Biochemist: A phenylalanine on one of the target's helices lies against all three helices of our minibinder. What are we looking at?

Structural biologist: A protein kinase family protein from Rhynchospora pubera, or possibly one domain of it. Every structure here is computed, and every verdict on binding comes from a prediction rather than a measurement.

Biochemist: The target reads: MIEPGINVLVCSRGGGGLLEARMEFVAELWQANIRAQFVPHPDPSLKEQYEYASEHDIKCLLIITEAGLSQTDLVKVRHFELKKDKEVPREEIVKFLTDAISTQFRDHTIWKTMYITSFFFSLLLVEV

The starting binder reads: MSEEKRELIRLAYRNMVKAMGKDESREILKVILKELEALGEERDDEYWRQAVALFKSFYEEVSQ

The predicted pose of the binder on its target:
């Protein structure tokens, strides 16, 4: 398995799971050639999302809250191994992640097809 | 296939189309269908036949 970049898990804290917001964020990251997922559950706890990240070897988390989306426009970026937390404006998150996630092999047409195909297959295989 | 899983997959599909547009989504759906149809023929399993039907409906929708 070739892994040309860092995967991101878009997580929620509160707000009833923020499912649509998580999905919209993931799709935006895909458009920007960033590998991203969300936990396929309407209202996962933060613990469940951390466990998902561990199981899928995902080390970069984007944590959204209702207040961050509606009032401050800030999103928390947490990197598990670097133990870094940073709040980044929503509109700057793609640039921030692109700068922080170094990738030398980016054929965005090929990896998008392979990665997104694999993501849909993982949805088919995951017990809900 | 449970209805909850269908709705989750459908929501993910709709967000893909919204973010990337119909043309790019159509190409990705072609690849998914090619692999699903091969798997469905090999497995001869109702679950995978339902998956093929679901993604065919997505492909038809995005191709309109």
């Amino acid at each position: 398995m070739i892994e040309p970049g860092i995967n991101v898990l878009v997580c929620s804290r509160g707000g009833g799971g923020l499912l649509e917001a998580r999905m919209e964020f993931v799709a935006e990251l895909w458009q920007a050639n960033i590998r991203a997922q969300f936990v396929p559950h309407p209202d996962p706890s933060l613990k469940e999302q951390y466990e998902y990240a561990s199981e899928h070897d995902i080390k970069c988390l984007l944590i959204i809250t209702e207040a961050g989306l509606s009032q401050t426009d800030l999103v928390k970026v947490r990197h598990f191994e670097l133990k870094k937390d940073k709040e980044v404006p929503r509109e700057e998150i793609v640039k921030f992640l692109t700068d922080a996630i170094s990738t030398q092999f980016r054929d965005h047409t090929i990896w998008k097809t392979m990665y997104i195909t694999s993501f849909f297959f993982s949805l088919l295989l995951v017990e809900v | 296939m449970s209805e909850e899983k269908r709705e989750l997959i459908r929501l993910a599909y709709r967000n893909m189309v919204k973010a990337m547009g119909k043309d790019e989504s159509r190409e990705i759906l072609k690849v998914i269908l090619k692999e699903l149809e091969a798997l469905g023929e090999e497995r001869d399993d109702e679950y995978w036949r339902q998956a093929v039907a679901l993604f065919k409906s997505f492909y038809e929708e995005v191709s309109q």

That makes the phenylalanine the target's Phe120. What does M20H/L36F in the binder do?

Structural biologist: It is expected to hurt. In the starting design, Met20 touches the target's Lys112 and Ile116, and Leu36 its Phe121 and Leu124. Rigid rings may fit these spots poorly, but the mutant has no reliable modelled position to inspect.

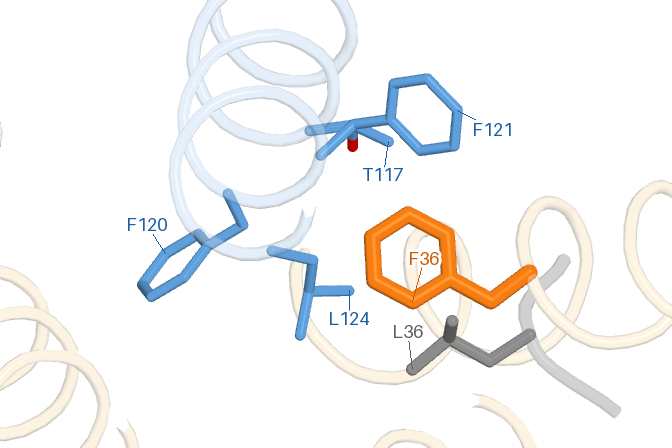
L36F near the target's Thr117, Phe120, Phe121 and Leu124, with the old side chain gray, the new one orange and target residues blue. Dashes in these pictures mark polar contacts in a single prediction; some don't hold up in repeat predictions, and the text doesn't count them.

Biochemist: What about A12K/I32T?

Structural biologist: Predicted affinity is lower, and the binder's placement is uncertain. Ala12 and Ile32 both meet the target's Phe120, so a charge and a hydroxyl probably make poor neighbors for that oily ring.

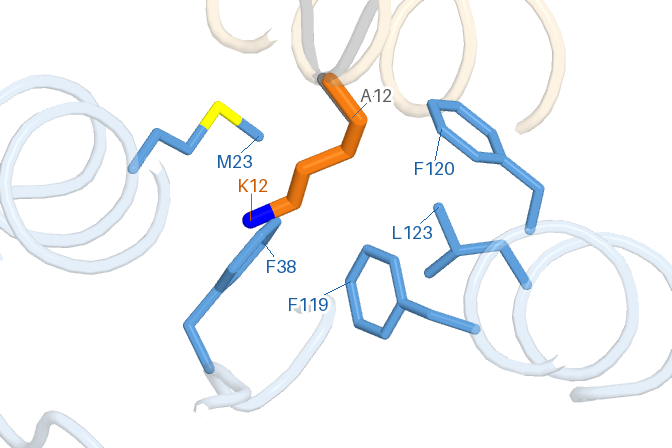
A12K, overlaid on the earlier pose, near the target's Met23, Phe38, Phe119 and Phe120.

Biochemist: And A12N/N15P?

Structural biologist: This mutant is predicted to bind more weakly, with no dependable pose. Asn12 would put a polar amide by the target's Phe120. Proline could distort the first helix where Asn15 meets the target's Met23 and Glu24.

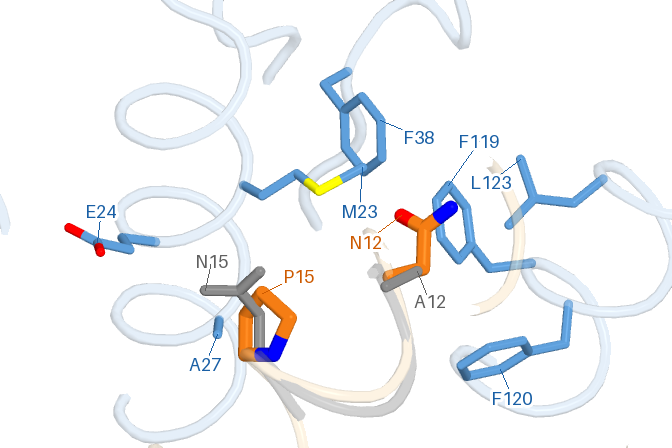
A12N/N15P, overlaid on the earlier pose, near the target's Met23, Glu24 and Phe120.

Biochemist: How does Y13D/N15M fare?

Structural biologist: The pair is predicted to destabilize the complex. Aspartate replaces a ring resting against the target's Phe120 with a charge, and methionine removes an amide beside its Glu24. With the arrangement unresolved, either could be responsible.

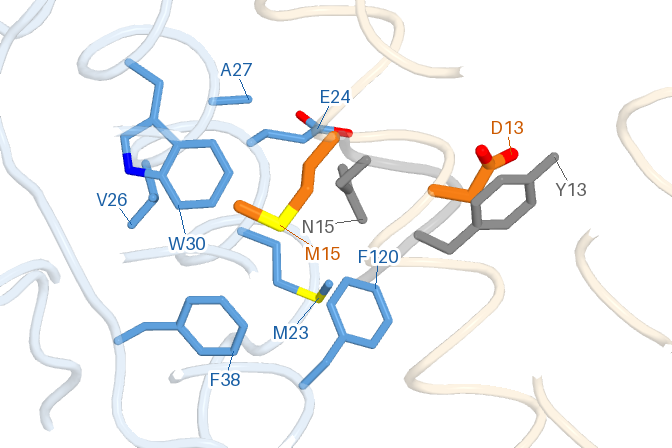
Y13D/N15M near the target's Met23, Glu24 and Phe120.

Biochemist: On the second helix, E24L/I28K?

Structural biologist: That is expected to hurt, and no clear pose emerges. The binder's Glu24 forms a salt bridge with the target's Lys112, while Ile28 covers its Ile116. The swaps remove the acid and bring a positive charge to a hydrophobic contact, plausibly a double mismatch.

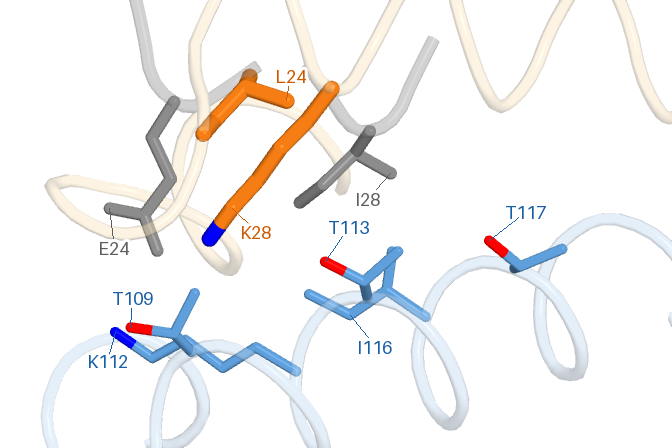
E24L/I28K, overlaid on the earlier pose, near the target's Lys112 and Ile116.

Biochemist: What happens with W48I, on the third helix?

Structural biologist: Predicted affinity is about the same. Trp48 lies against the target's Leu124 and Leu125, whereas isoleucine makes no lasting contact. Binder Leu8 also loses target Pro40, and binder Asn15 loses target Met23. These contacts seem dispensable here, but the starting design remains the current lead.

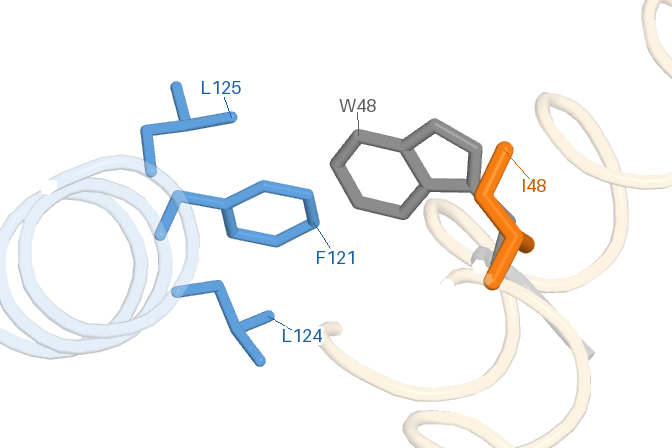
W48I near the target's Phe121, Leu124 and Leu125.

Biochemist: And L8V/I28S?

Structural biologist: Weaker binding is predicted. Leu8 reaches the target's Met23, Phe38 and Pro40, and Ile28 its Ile116. Smaller side chains may leave gaps at both places, though the model is too uncertain to show them.

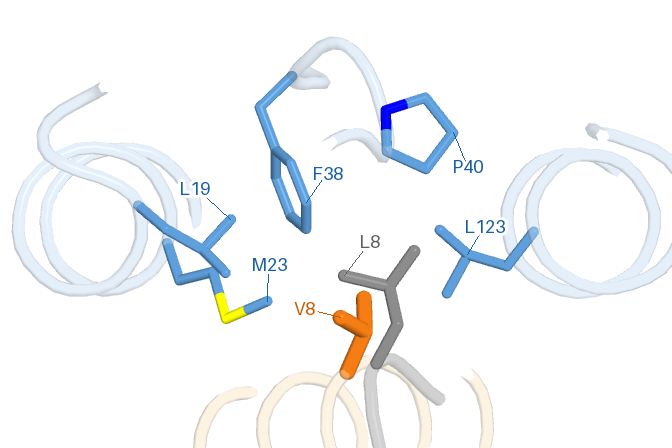
L8V near the target's Met23, Phe38 and Pro40.

Biochemist: What does E24D do alone?

Structural biologist: It is expected to make little difference. The shorter acid no longer holds the salt bridge to the target's Lys112, which suggests that bridge contributes little. The current lead keeps its glutamate.

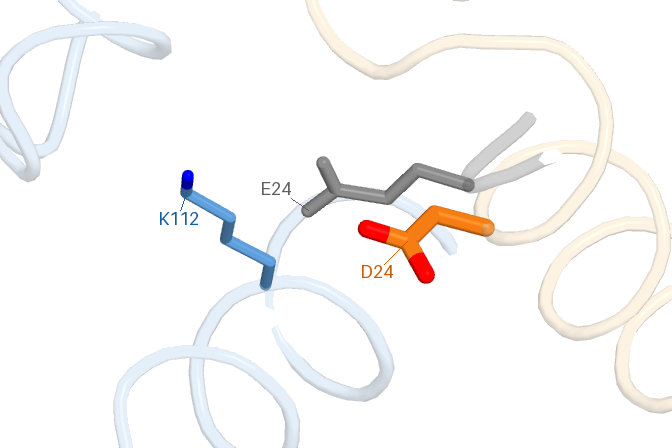
E24D near the target's Lys112.

Biochemist: How about I9E/L36M?

Structural biologist: The complex is predicted to be destabilized, and its geometry is doubtful. Ile9 nestles among the target's Phe120, Leu123 and Leu124, where burying a carboxylate should be costly. Methionine looks a milder change beside the target's Phe121, but its effect can't be separated.

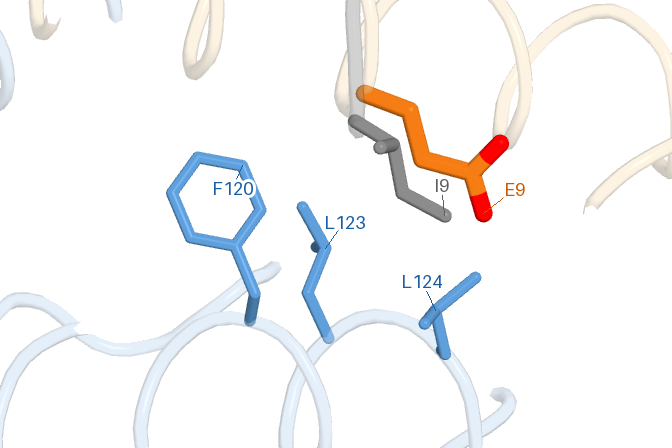
I9E near the target's Phe120, Leu123 and Leu124.

Biochemist: What comes of L11M/A51D?

Structural biologist: This mutant is predicted to bind more tightly and becomes the current lead. Flexible Met11 keeps the target's Met23 and trades its Leu19 for Glu20, while Asp51 touches its Leu124 as alanine does. Binder Leu8 gains target Leu123, and binder Met20 gains target Trp30 and Gln31.

Biochemist: Is anything lost?

Structural biologist: Binder Lys5 and Tyr47 lose hydrogen bonds to the target backbone at Leu123 and Leu124, respectively, and binder Leu36 leaves that Leu124. The new packing may outweigh this, but neither swap can be credited alone.

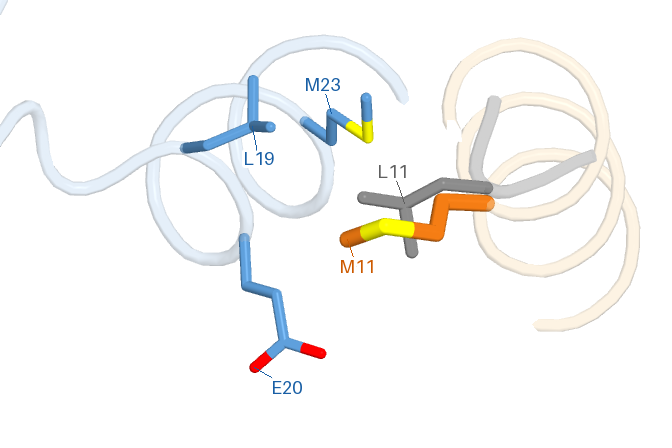
L11M near the target's Leu19, Glu20 and Met23.

Biochemist: From there, M11L/N15Q?

Structural biologist: Predicted affinity falls, and the binder has no trustworthy placement. Leucine may give up methionine's reach to the target's Glu20, or the longer glutamine may sit badly by its Met23 and Glu24.

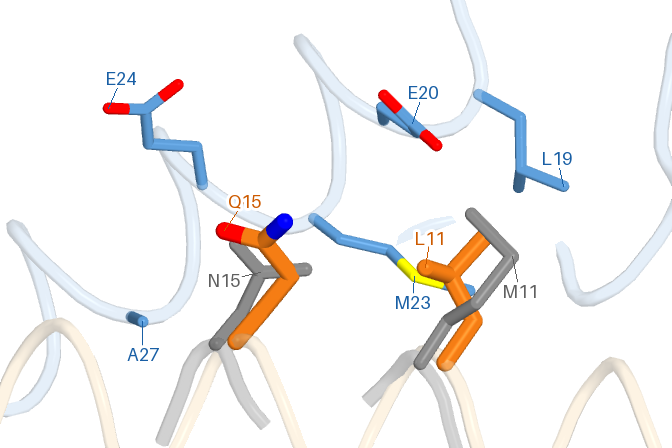
M11L/N15Q near the target's Leu19, Glu20, Met23 and Glu24.

Biochemist: And A19T/E35I?

Structural biologist: That is expected to hurt a great deal. In the current lead, Ala19 meets the target's Ala27, and Glu35 its Phe121. Both replacements branch close to the backbone, which helices can disfavor, but without a credible pose the contacts don't explain so large a drop.

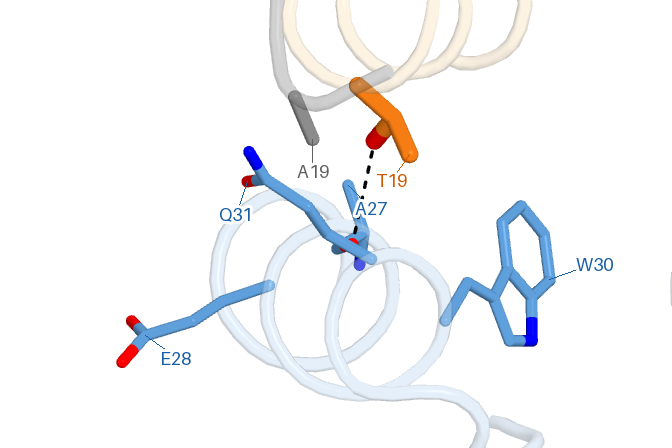
A19T near the target's Ala27, Glu28, Trp30 and Gln31.

Biochemist: What about A12L/D51A?

Structural biologist: Predicted affinity is far higher, making this the current lead. Where Ala12 touches only the target's Phe120, leucine also reaches its Met23, Trp30, Phe38 and Phe119, apparently filling a hydrophobic pocket. Such a pocket would also disfavor the earlier lysine and asparagine.

Biochemist: And the return to Ala51?

Structural biologist: It still touches the target's Leu124. The lost backbone bonds from binder Lys5 and Tyr47 return, as does Leu36's contact, hinting that aspartate disturbs that region. A few contacts fade, including binder Glu4 with target Val128 and binder Met16 with target Trp30. Both swaps may share in the gain.

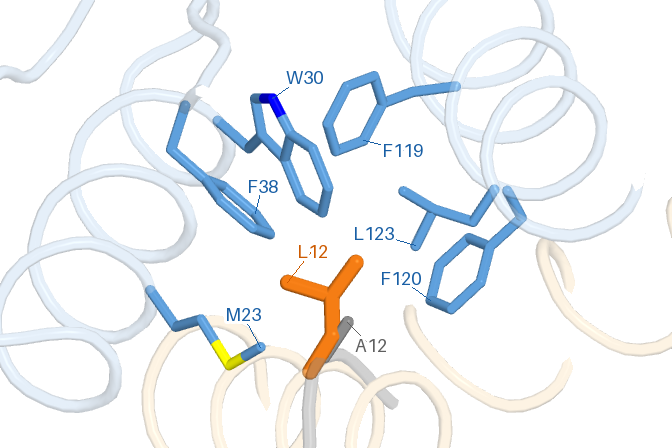
A12L near the target's Met23, Trp30, Phe38, Phe119 and Phe120.

Biochemist: How does K5E/L12F do?

Structural biologist: It is predicted to bind far more weakly, with no settled pose. Lys5 hydrogen-bonds to the target backbone at Leu123, Leu124 and Val126, and glutamate's side chain cannot donate such bonds. Phenylalanine may also overfill the pocket that leucine occupies.

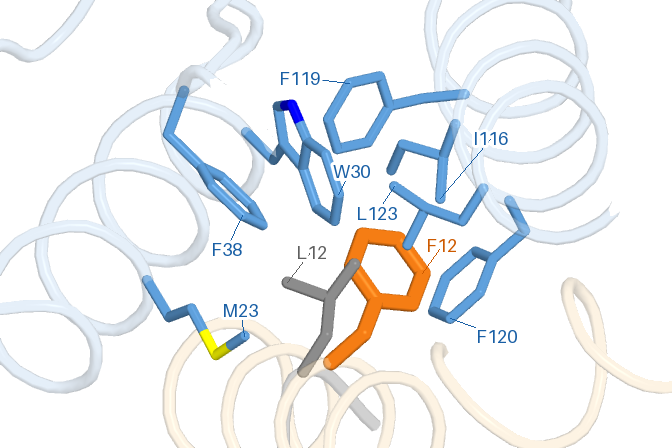
L12F, overlaid on the earlier pose, near the target's Trp30, Phe38, Phe119 and Phe120.

Biochemist: And A19V by itself?

Structural biologist: It is predicted to stabilize the complex, and the current lead now carries it. Valine keeps the target's Ala27 and adds its Glu28 and Gln31, with a backbone hydrogen bond to the latter. Binder Asn15 gains a hydrogen bond to target Glu20, while binder Met20 leaves target Lys112. The extra nonpolar bulk probably improves the fit. Since valine branches like threonine, the A19T/E35I drop more likely reflects the hydroxyl or Ile35.

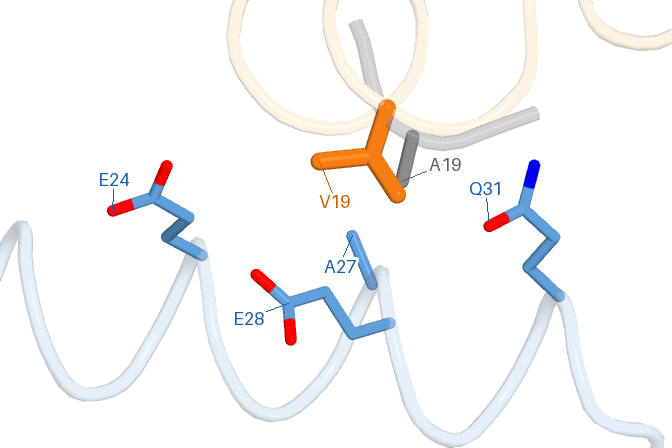
A19V near the target's Ala27, Glu28 and Gln31.

Biochemist: What is the effect of K5N/L36N?

Structural biologist: Predicted affinity is lower. Asn5 keeps only the bond to the target's Leu123 backbone and loses its Val128, though binder Glu4 picks that residue up. Asn36 retains the target's Phe121 but not Leu124, which binder Ile9 also loses. The short amides seem to loosen the hold on this end of the target helix.

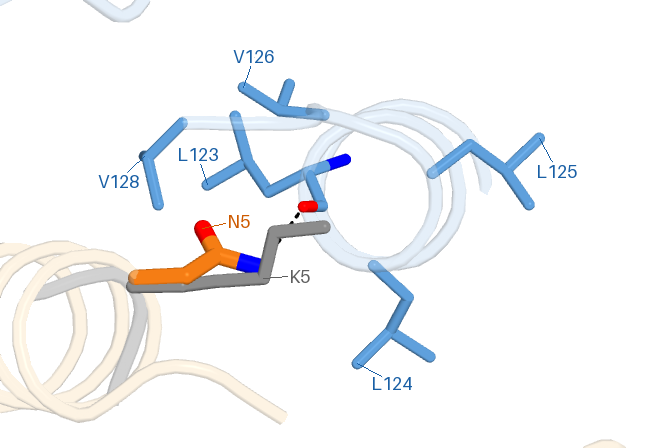
K5N near the target's Leu123, Leu124, Val126 and Val128.

Biochemist: And E35K/Y47V?

Structural biologist: The pair is expected to hurt. Lys35 lies against the target's Phe121 as glutamate does, but Val47 cannot make tyrosine's hydrogen bond to the Leu124 backbone. Binder Trp48 also leaves the target's Leu124 and Leu125, while binder Met1 gains Leu124. Losing tyrosine is the likelier cause, though the charge reversal may matter.

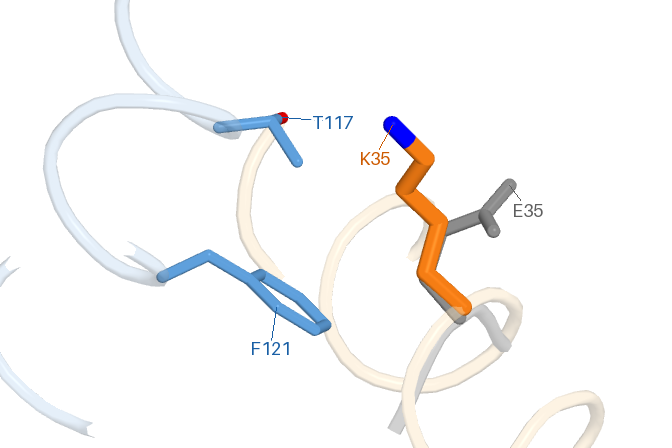
E35K near the target's Thr117 and Phe121.

Biochemist: Which design comes out best overall?

Structural biologist: The one carrying L11M/A12L/A19V. It is predicted to bind far more tightly than the start, with a confidently modelled interface.

Its sequence is: MSEEKRELIRMLYRNMVKVMGKDESREILKVILKELEALGEERDDEYWRQAVALFKSFYEEVSQ

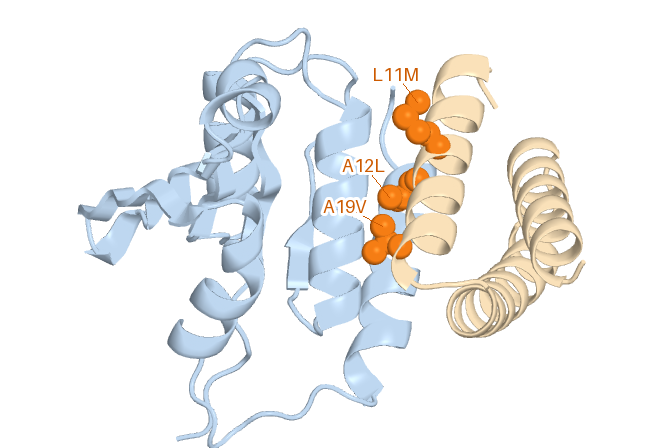
The final complex, with the target pale blue, the binder pale orange and side chains that differ from the start as orange spheres.

Biochemist: So what does this target want from a binder?

Structural biologist: The predictions favor a hydrophobic face around the target's Phe120. That means leucine at binder position 12 for the pocket, supported by Leu8, Ile9, Ile28, Ile32 and Leu36. Valine suits position 19 beside the target's Ala27, and methionine appears to suit position 11. They also favor hydrogen-bond donors with reach, binder Lys5 and Tyr47, for the target backbone around Leu124, with a small Ala51 nearby. The binder's Trp48 and its Glu24 salt bridge seem to matter less.

Biochemist: And what should I avoid?

Structural biologist: The predictions disfavor charged or polar groups in that hydrophobic face, an aromatic ring at binder position 12, proline within the first helix, and shortening either donor. Those warnings all come from paired swaps, so the blame on any one residue remains an inference.